# Side-chain swaps in a nanobody against ribose-phosphate pyrophosphokinase

Target, ribose-phosphate pyrophosphokinase from Geminicoccus: MKRDWPEPRPERTVIDPERLERILVQAAREGRPVSYRQVLDMFGQRLGSGTVGHLCRVLGVVDRARAEHGLPELACLVVRASDGQPGAGYFAAGDPQDPDARAALVARRQEQAFAWAGSL

Starting nanobody (VHH), numbered sequentially along the chain: QVQLVESGGGLVQAGGSLRLSCAASGFTSSLYYMAWFRRAPGKEREFVAYIYNVSGHTEYTDSVKGRFTISRDHAKNTVSLQMNSLRPEDTAVYYCAKINNSEYDTASYWGQGTRVTVSA

Computed backbone of the complex, before any changes:
Amino acid sequence: MKRDWPEPRPERTVIDPERLERILVQAAREGRPVSYRQVLDMFGQRLGSGTVGHLCRVLGVVDRARAEHGLPELACLVVRASDGQPGAGYFAAGDPQDPDARAALVARRQEQAFAWAGSL
Amino acid sequence: QVQLVESGGGLVQAGGSLRLSCAASGFTSSLYYMAWFRRAPGKEREFVAYIYNVSGHTEYTDSVKGRFTISRDHAKNTVSLQMNSLRPEDTAVYYCAKINNSEYDTASYWGQGTRVTVSA
């Protein structure tokens, strides 16, 4: 199952934190991660280091606000298509460096987001 | 090391049922999908269904929705595909796969396949 034919892109829009949160809440309700490309496509933005960097900054805005209300993070749902893991920039300096430990941390955070979303 | 071993294929009359099973071992990460793909004679391999390991979220190709069910048994580390209301066009070799992303296939590992033949 591969999609390689071009389709018209949506009109490019800014990555609005409220809309980004709604997209990720829906993914959490469905119990699935999303890729950086999938999210950027919804804003009509091309996948690249600059746009990924911008997306990561907006994810930080979303998750900071969520933490203030005791809600689980959503950035853990955004992963690379190639390996299903978040990008290296997702991890904080105090987080594990070992790849298996990193994957376990992400899975735990995803479980928290999925459990929260299932209670909605 | 990752190993995927399919079983349960065979010959069945149209309208019948089969249950495929995939024994999975050697995974070190929990951030993955298990999937079934199939290849009919002379055709490209196509997606059938996946299940996300963390949440149990499933998706199906349109032609099998309502007839096929993918499921996972965590205790046995198996993934199954229950195939009901089988049609001759379901005739194919069915492959179990570990994939990292639901969009485009970057499958890490494939099983050897199990043949399903549906007679009119």

All structures here are computed, so every effect on binding is a prediction rather than a measurement.

## Variant 1: H57Y

The binder's His57, in CDR2, lies against target Glu30, Gly31 and Arg32 and hydrogen-bonds to the Glu30 backbone. With tyrosine there, the modelled interaction is essentially unchanged, and the starting design remains the parent sequence.

Tyr57 still meets Glu30 and Arg32 but gives up Gly31 and the hydrogen bond. Either that bond contributes little or the larger ring compensates for it.

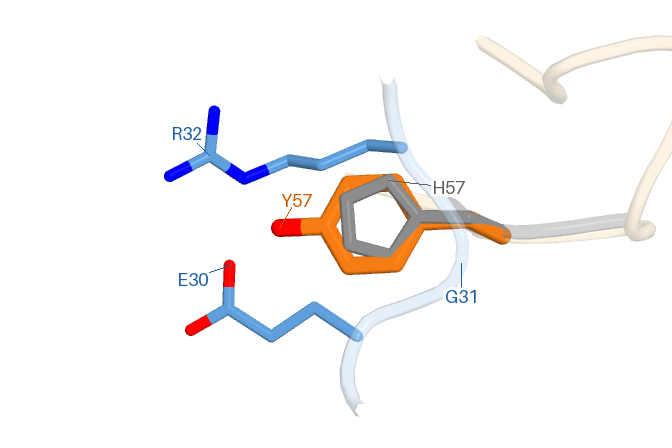
H57Y, with the old side chain in gray, the new one in orange and target Glu30, Gly31 and Arg32 in blue. Throughout, dashed lines are the polar contacts of just the one model drawn; the text counts only contacts that most of the models share.

## Variant 2: V54L/H57Y/N101F

In CDR2, Val54 touches target Phe114 and His57 lies along target Glu30 to Arg32. In CDR3, Asn101 reaches only target Ala81. The variant outperforms the parent sequence in silico, and all three swaps carry forward.

Leu54 now meets Ala107, Gln110 and Glu111 on a target helix, while Phe101 spreads across target Pro33, Val34, Ser35, Gln38, Val79 and Ala81. Elsewhere, binder Leu31 loses target Gln85, and binder Glu103 loses its hydrogen bond to Gln38. Since H57Y alone is neutral, the gain probably comes from burying more nonpolar surface at 54, 101 or both.

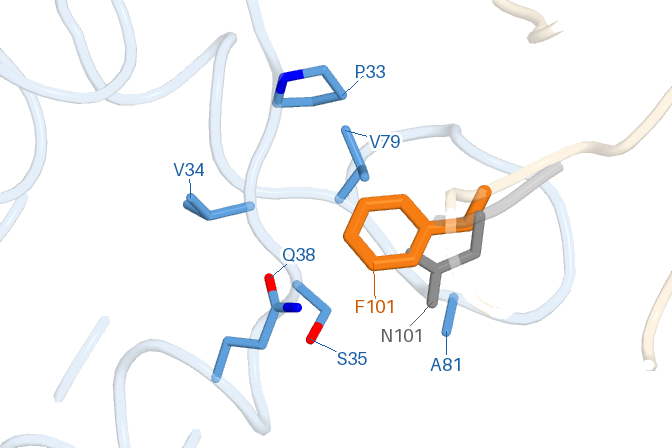
N101F with target Pro33, Val34, Ser35, Gln38, Val79 and Ala81.

## Variant 3: L31N/Y52R/Y57H/S102D

Leu31 in CDR1 rests on target Val106 and Ala107. Tyr52 in CDR2 contacts target Pro33 and Phe114 and hydrogen-bonds to Gln110. Tyr57 meets target Glu30 and Arg32, while Ser102 in CDR3 has no lasting partner.

The set is computed to be strongly unfavorable and is dropped. No reliable binding geometry emerges, possibly because polar and charged groups replace Leu31 and Tyr52 against largely nonpolar surfaces.

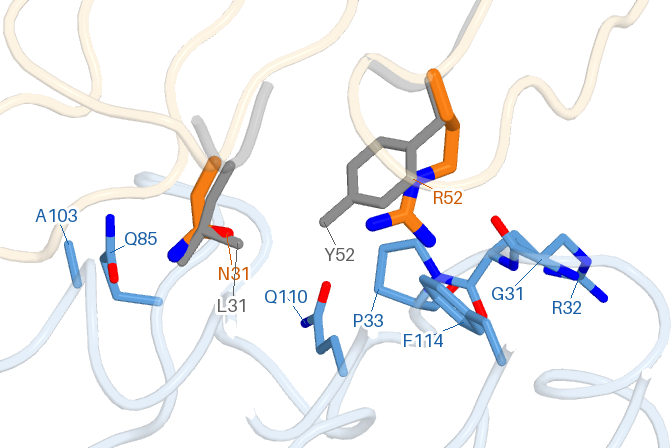
Y52R and L31N overlaid on the parent pose, with target Gly31, Arg32, Pro33, Gln85, Ala103, Gln110 and Phe114.

## Variant 4: T28Y/L31Y/N100Y/E103Q

In CDR1, Thr28 grazes target Asp100 and Leu31 sits on target Val106 and Ala107. In CDR3, Asn100 hydrogen-bonds to the target's Ser82 backbone and touches Asp83, while Glu103 brushes target Gln38.

The modelled interaction gets much weaker, so the parent sequence stays. The nanobody's placement becomes uncertain. Tyrosine may fit poorly where Leu31 meets the helix, but any of the swaps could contribute.

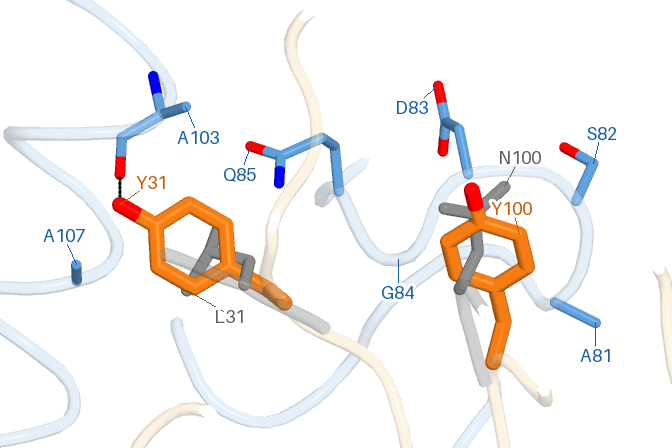
L31Y and N100Y with target Ala81 through Gln85, Ala103 and Ala107.

## Variant 5: Y32N/L54V/N100K/F101N

Tyr32 in CDR1 makes no consistent contact. Leu54 lies on target Ala107, Gln110 and Glu111, Asn100 on target Ser82 and Asp83, and Phe101 on the target patch around Pro33 and Val79.

These swaps are predicted to destabilize the complex severely, and none is kept. There is no dependable pose to inspect, but undoing both likely contributors to the gain in variant 2 is a plausible cause.

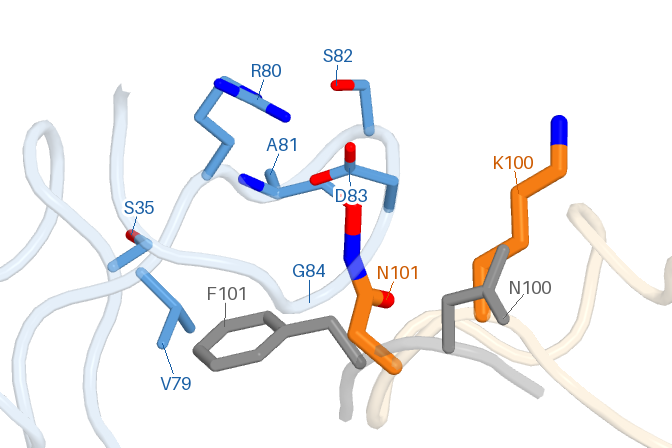
F101N and N100K with target Ser35 and Val79 through Gly84.

## Variant 6: Y57R/N100K/F101N/S102G

Tyr57 contacts target Glu30 and Arg32, Asn100 holds the target's Ser82 backbone, and Phe101 covers the Pro33 and Val79 patch. Ser102 has no regular contact. The variant underperforms by a wide margin in silico and is set aside.

Its bound arrangement is unresolved. It shares N100K/F101N with variant 5, which casts suspicion on that pair without separating the two.

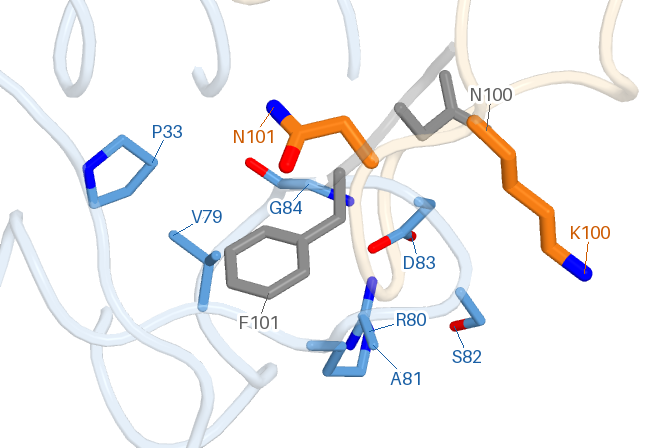
F101N and N100K superimposed on the parent pose, with target Pro33 and Val79 through Gly84.

## Variant 7: L31V

The binder's Leu31 leans on Val106 and Ala107 of the target helix. Shortening it to valine is computed to be highly unfavorable, so leucine stays.

This swap alone leaves the nanobody without a well-defined position. Valine is also hydrophobic, which suggests that the site depends on leucine's reach or shape as well as its nonpolar character.

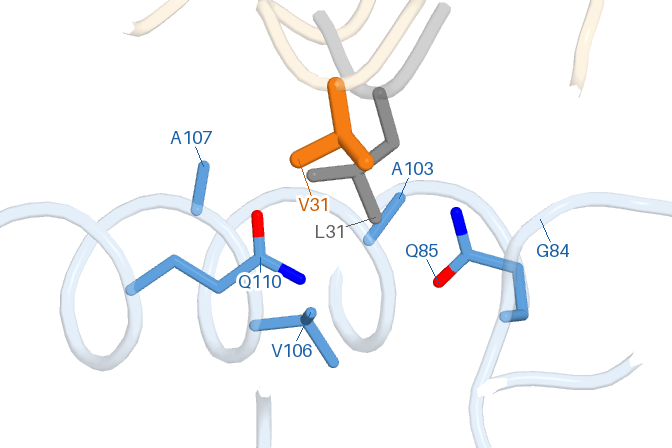
L31V with target Gly84, Gln85, Ala103, Val106, Ala107 and Gln110.

## Variant 8: S29A/I99V/N100Y/Y104R

Ser29 in CDR1 skims target Gln85 and Ala103. Asn100 hydrogen-bonds to the target's Ser82 backbone and touches Asp83, whereas its CDR3 neighbors Ile99 and Tyr104 have no stable contacts. The combination is predicted to stabilize the complex and becomes the parent sequence.

Tyr100 lies against Ser82 and Asp83 without the hydrogen bond, and Ala29, Val99 and Arg104 make no sustained contact. A broad ring may suit this target loop, although indirect effects of the other swaps could matter too. N100Y also appears in variant 4, so that loss more likely reflects its companions or background.

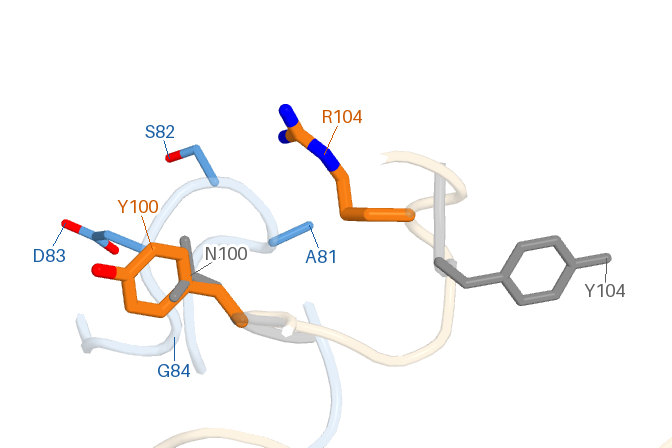
N100Y and Y104R with target Ala81, Ser82, Asp83 and Gly84.

## Variant 9: L31V/Y33W/Y52R/Y57F

In the current parent sequence, Leu31 touches target Gln85, Ala103, Val106 and Ala107, and Tyr33 in CDR1 brushes target Arg32 and Pro33. Tyr52 bridges target Pro33, Gln110 and Phe114, and Tyr57 follows target Glu30 to Arg32.

The modelled interaction becomes far weaker, and the swaps are discarded. No trustworthy pose results. L31V is already costly alone in variant 7, and removing the Tyr52 ring may add to the damage.

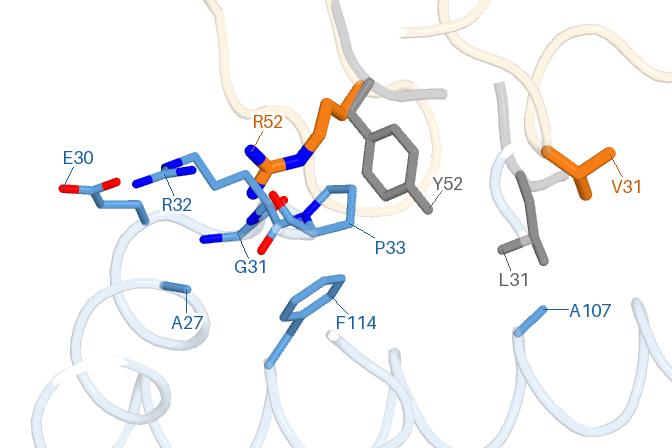
L31V and Y52R laid over the parent pose, with target Ala27, Glu30 through Pro33, Ala107 and Phe114.

## Variant 10: L31M/Y33I/Y100R/R104Q

Leu31 sits between target Gln85 and the helix, Tyr33 lightly meets target Arg32 and Pro33, and Tyr100 covers target Ser82 and Asp83. Arg104 lacks a steady partner. In silico the variant badly underperforms the parent sequence, which is retained.

The complex is too uncertain for contacts to explain the loss. Arginine near Asp83 might seem attractive, but any charge pairing fails to rescue this combination.

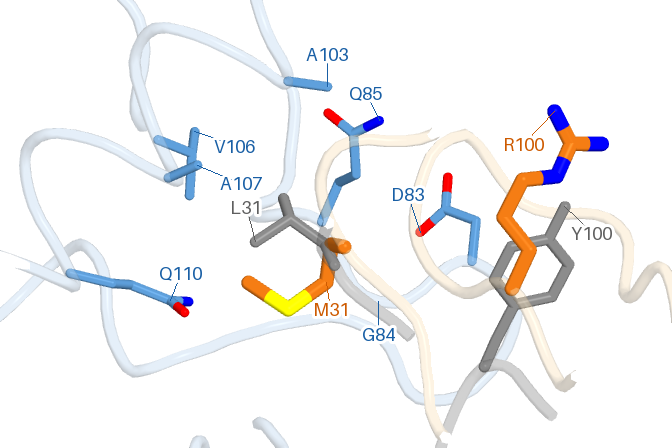
L31M and Y100R placed on the parent pose, with target Asp83 through Gln85, Ala103, Val106, Ala107 and Gln110.

## Variant 11: Y52L/Y57T/Y100F/F101W

Four aromatic binder residues change: Tyr52 on target Pro33, Gln110 and Phe114; Tyr57 on Glu30 to Arg32; Tyr100 on Ser82 and Asp83; and Phe101 on the patch around Pro33 and Val79. A large destabilization is predicted, and nothing carries forward.

The new contacts cannot be assigned reliably. Leucine cannot supply Tyr52's side-chain hydrogen bond, and tryptophan may be too bulky at 101, though neither effect is isolated.

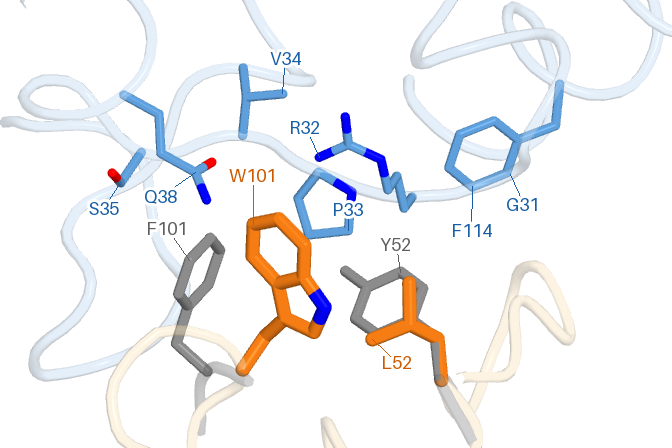
F101W and Y52L overlaid on the parent pose, with target Gly31 through Ser35, Gln38 and Phe114.

## Variant 12: L31V

This swap returns on the parent sequence from variant 8, where Leu31 contacts target Gln85, Ala103, Val106 and Ala107. It is computed to be unfavorable, though less severely than in variant 7, and leucine again stays.

Val31 keeps the helix contacts but loses Gln85, consistent with a side chain that is too short. Binder Glu103 gains a salt bridge to target Arg37, which is not enough to offset the loss.

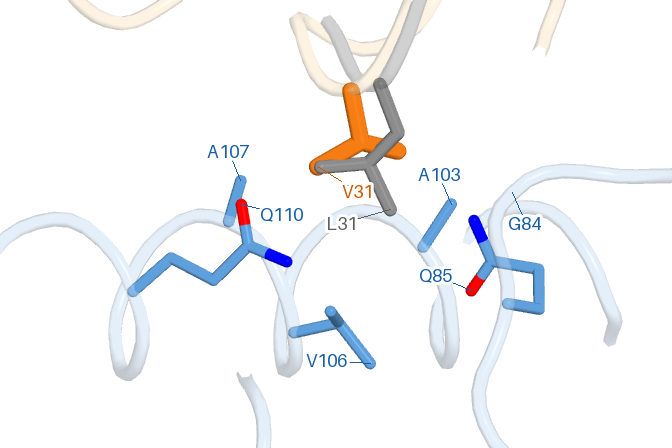
L31V beside target Gly84, Gln85, Ala103, Val106, Ala107 and Gln110.

## Variant 13: Y33V/Y52K/F101W

Binder Tyr33, Tyr52 and Phe101 all border target Pro33, the first only lightly. Tyr52 also reaches target Gln110 and Phe114, and Phe101 extends to target Val79 and Ala81. The modelled interaction weakens sharply, leaving the parent sequence in place.

No clear binding mode is found. Changing all three rings may dismantle the nonpolar packing around Pro33.

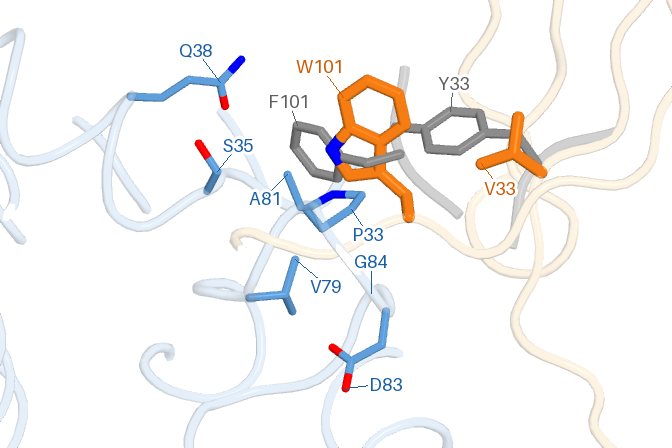
F101W and Y33V superimposed on the parent pose, with target Pro33, Ser35, Gln38, Val79, Ala81, Asp83 and Gly84.

## Variant 14: F101I

The binder's Phe101 spans target Pro33, Val34, Ser35, Gln38, Val79 and Ala81. Isoleucine here is predicted to destabilize the complex greatly and is not adopted.

The nanobody no longer settles convincingly on the target, and here position 101 alone is responsible. A smaller, branched side chain probably cannot cover the surface that the flat phenyl ring does.

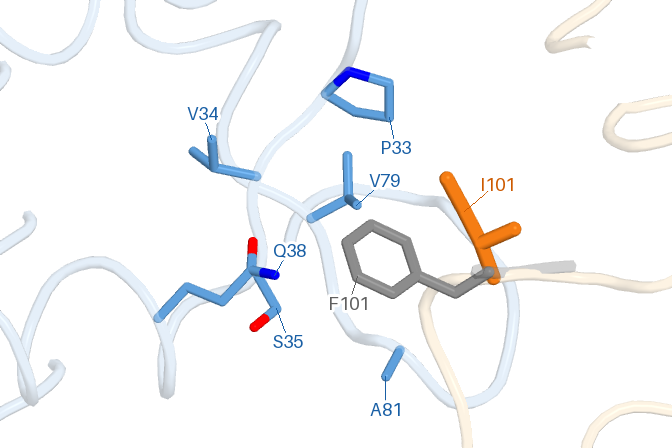
F101I laid over the parent pose, with target Pro33, Val34, Ser35, Gln38, Val79 and Ala81.

## Variant 15: L54H/Y57F/F101Y/R104L

Leu54 rests on target Ala107, Gln110, Glu111 and Phe114, Tyr57 on target Glu30 to Arg32, and Phe101 on the Pro33 and Val79 patch. Arg104 has no persistent contact. The variant underperforms heavily in silico and is dropped.

His54 hydrogen-bonds to the Ala107 backbone but loses Glu111. Tyr101 hydrogen-bonds to target Gln38 but loses Pro33 and Val79. Phe57 loses target Gly31, and binder Tyr52 parts from Phe114, while Tyr100 gains target Gly84 and Leu104 grazes target Met1. The new hydrogen bonds apparently do not repay the lost nonpolar packing, perhaps because polar groups must shed water to form them.

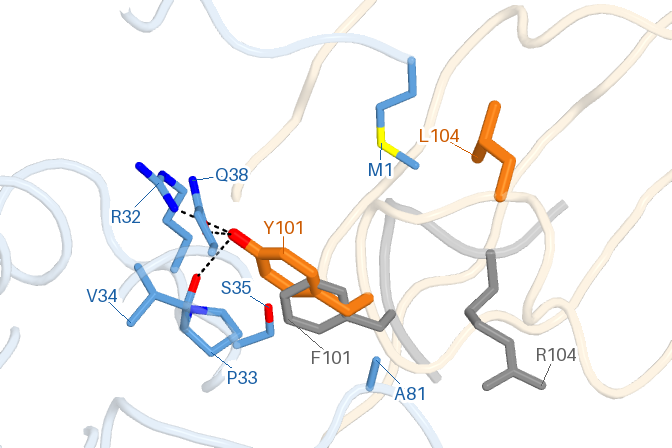
F101Y and R104L with target Met1, Arg32 through Ser35, Gln38 and Ala81.

## Variant 16: L31I/L54K/Y57H

Leu31 and Leu54 line the target helix between Ala103 and Phe114, and Tyr57 lies along target Glu30 to Arg32. Together the swaps are computed to be very unfavorable, so the parent sequence stands.

With the pose in doubt, the cause is tentative. Isoleucine branches near the backbone, as valine does, and lysine puts a charge where leucine lay against the helix.

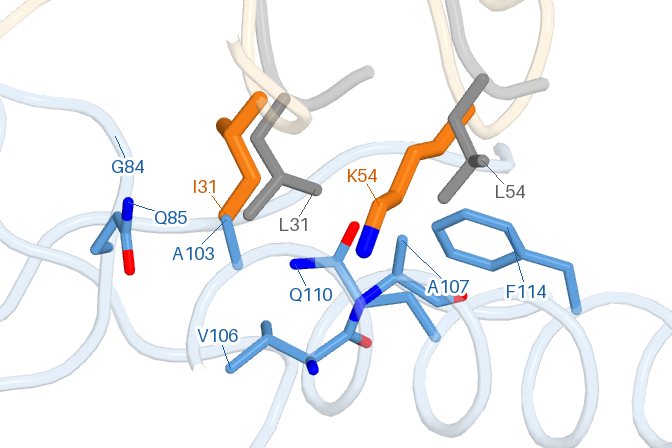
L31I and L54K placed on the parent pose, with target Gly84, Gln85, Ala103, Val106, Ala107, Gln110 and Phe114.

## Variant 17: S108D

The binder's Ser108, in CDR3, has no lasting contact with the target. With aspartate there, the modelled interaction gets stronger, and the swap is kept.

Asp108 makes no steady contact either, but binder Glu103 gains a salt bridge to target Arg37. An indirect effect on loop shape or charge balance is possible. The same bridge appears in the unfavorable variant 12, so it does not guarantee a gain.

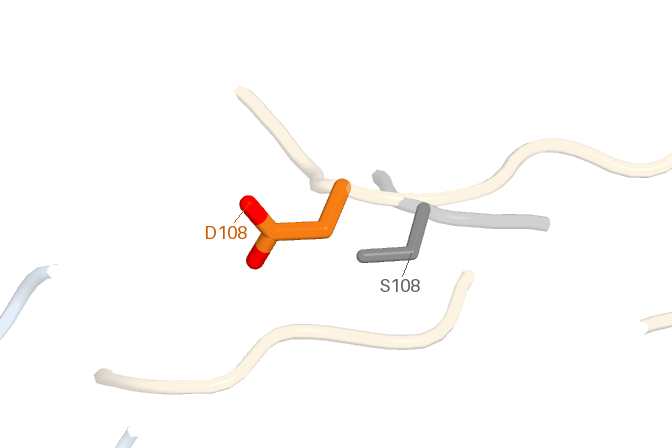
S108D, with no target residue near enough to be drawn.

## The resulting design and what the target favors

Variant 17 is the best design overall. It carries S29A/V54L/H57Y/I99V/N100Y/N101F/Y104R/S108D, far outperforms the starting nanobody in silico and has a confidently predicted interface.

Final sequence: QVQLVESGGGLVQAGGSLRLSCAASGFTASLYYMAWFRRAPGKEREFVAYIYNLSGYTEYTDSVKGRFTISRDHAKNTVSLQMNSLRPEDTAVYYCAKVYFSERDTADYWGQGTRVTVSA

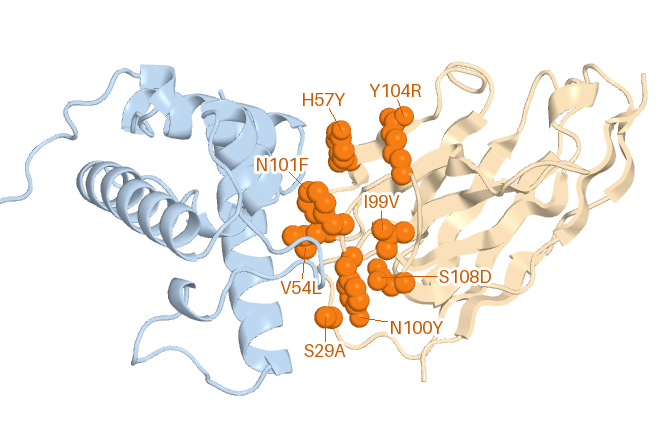
The whole final complex, with the target in pale blue, the binder in pale orange and side chains that differ from the start as orange spheres.

The predictions favor closely fitted nonpolar side chains, most clearly at binder positions 101 and 31, where single swaps test them. Position 101 prefers phenylalanine, spanning the target from Pro33 and Gln38 to Val79 and Ala81. Position 31 prefers leucine, reaching both target Gln85 and the helix at Ala103, Val106 and Ala107.

Combined swaps give less direct support to Leu54 farther along that helix, Tyr100 against target Ser82 and Asp83, and Tyr52, which joins target Pro33 and Phe114 while hydrogen-bonding to Gln110. Binder Tyr33 also touches Pro33, and position 57 accepts histidine or tyrosine in the starting background. Polar links run from binder Ser55 to the target's Gly31 backbone and from binder Glu103 to target Arg37, though neither is tested alone. Aspartate at binder position 108 is favored without direct contact.

The predictions argue against valine at 31 and isoleucine at 101. They also disfavor every tested combination that removes Tyr52, puts a polar or charged side chain at 31 or 54, or replaces Phe101, even when new hydrogen bonds form.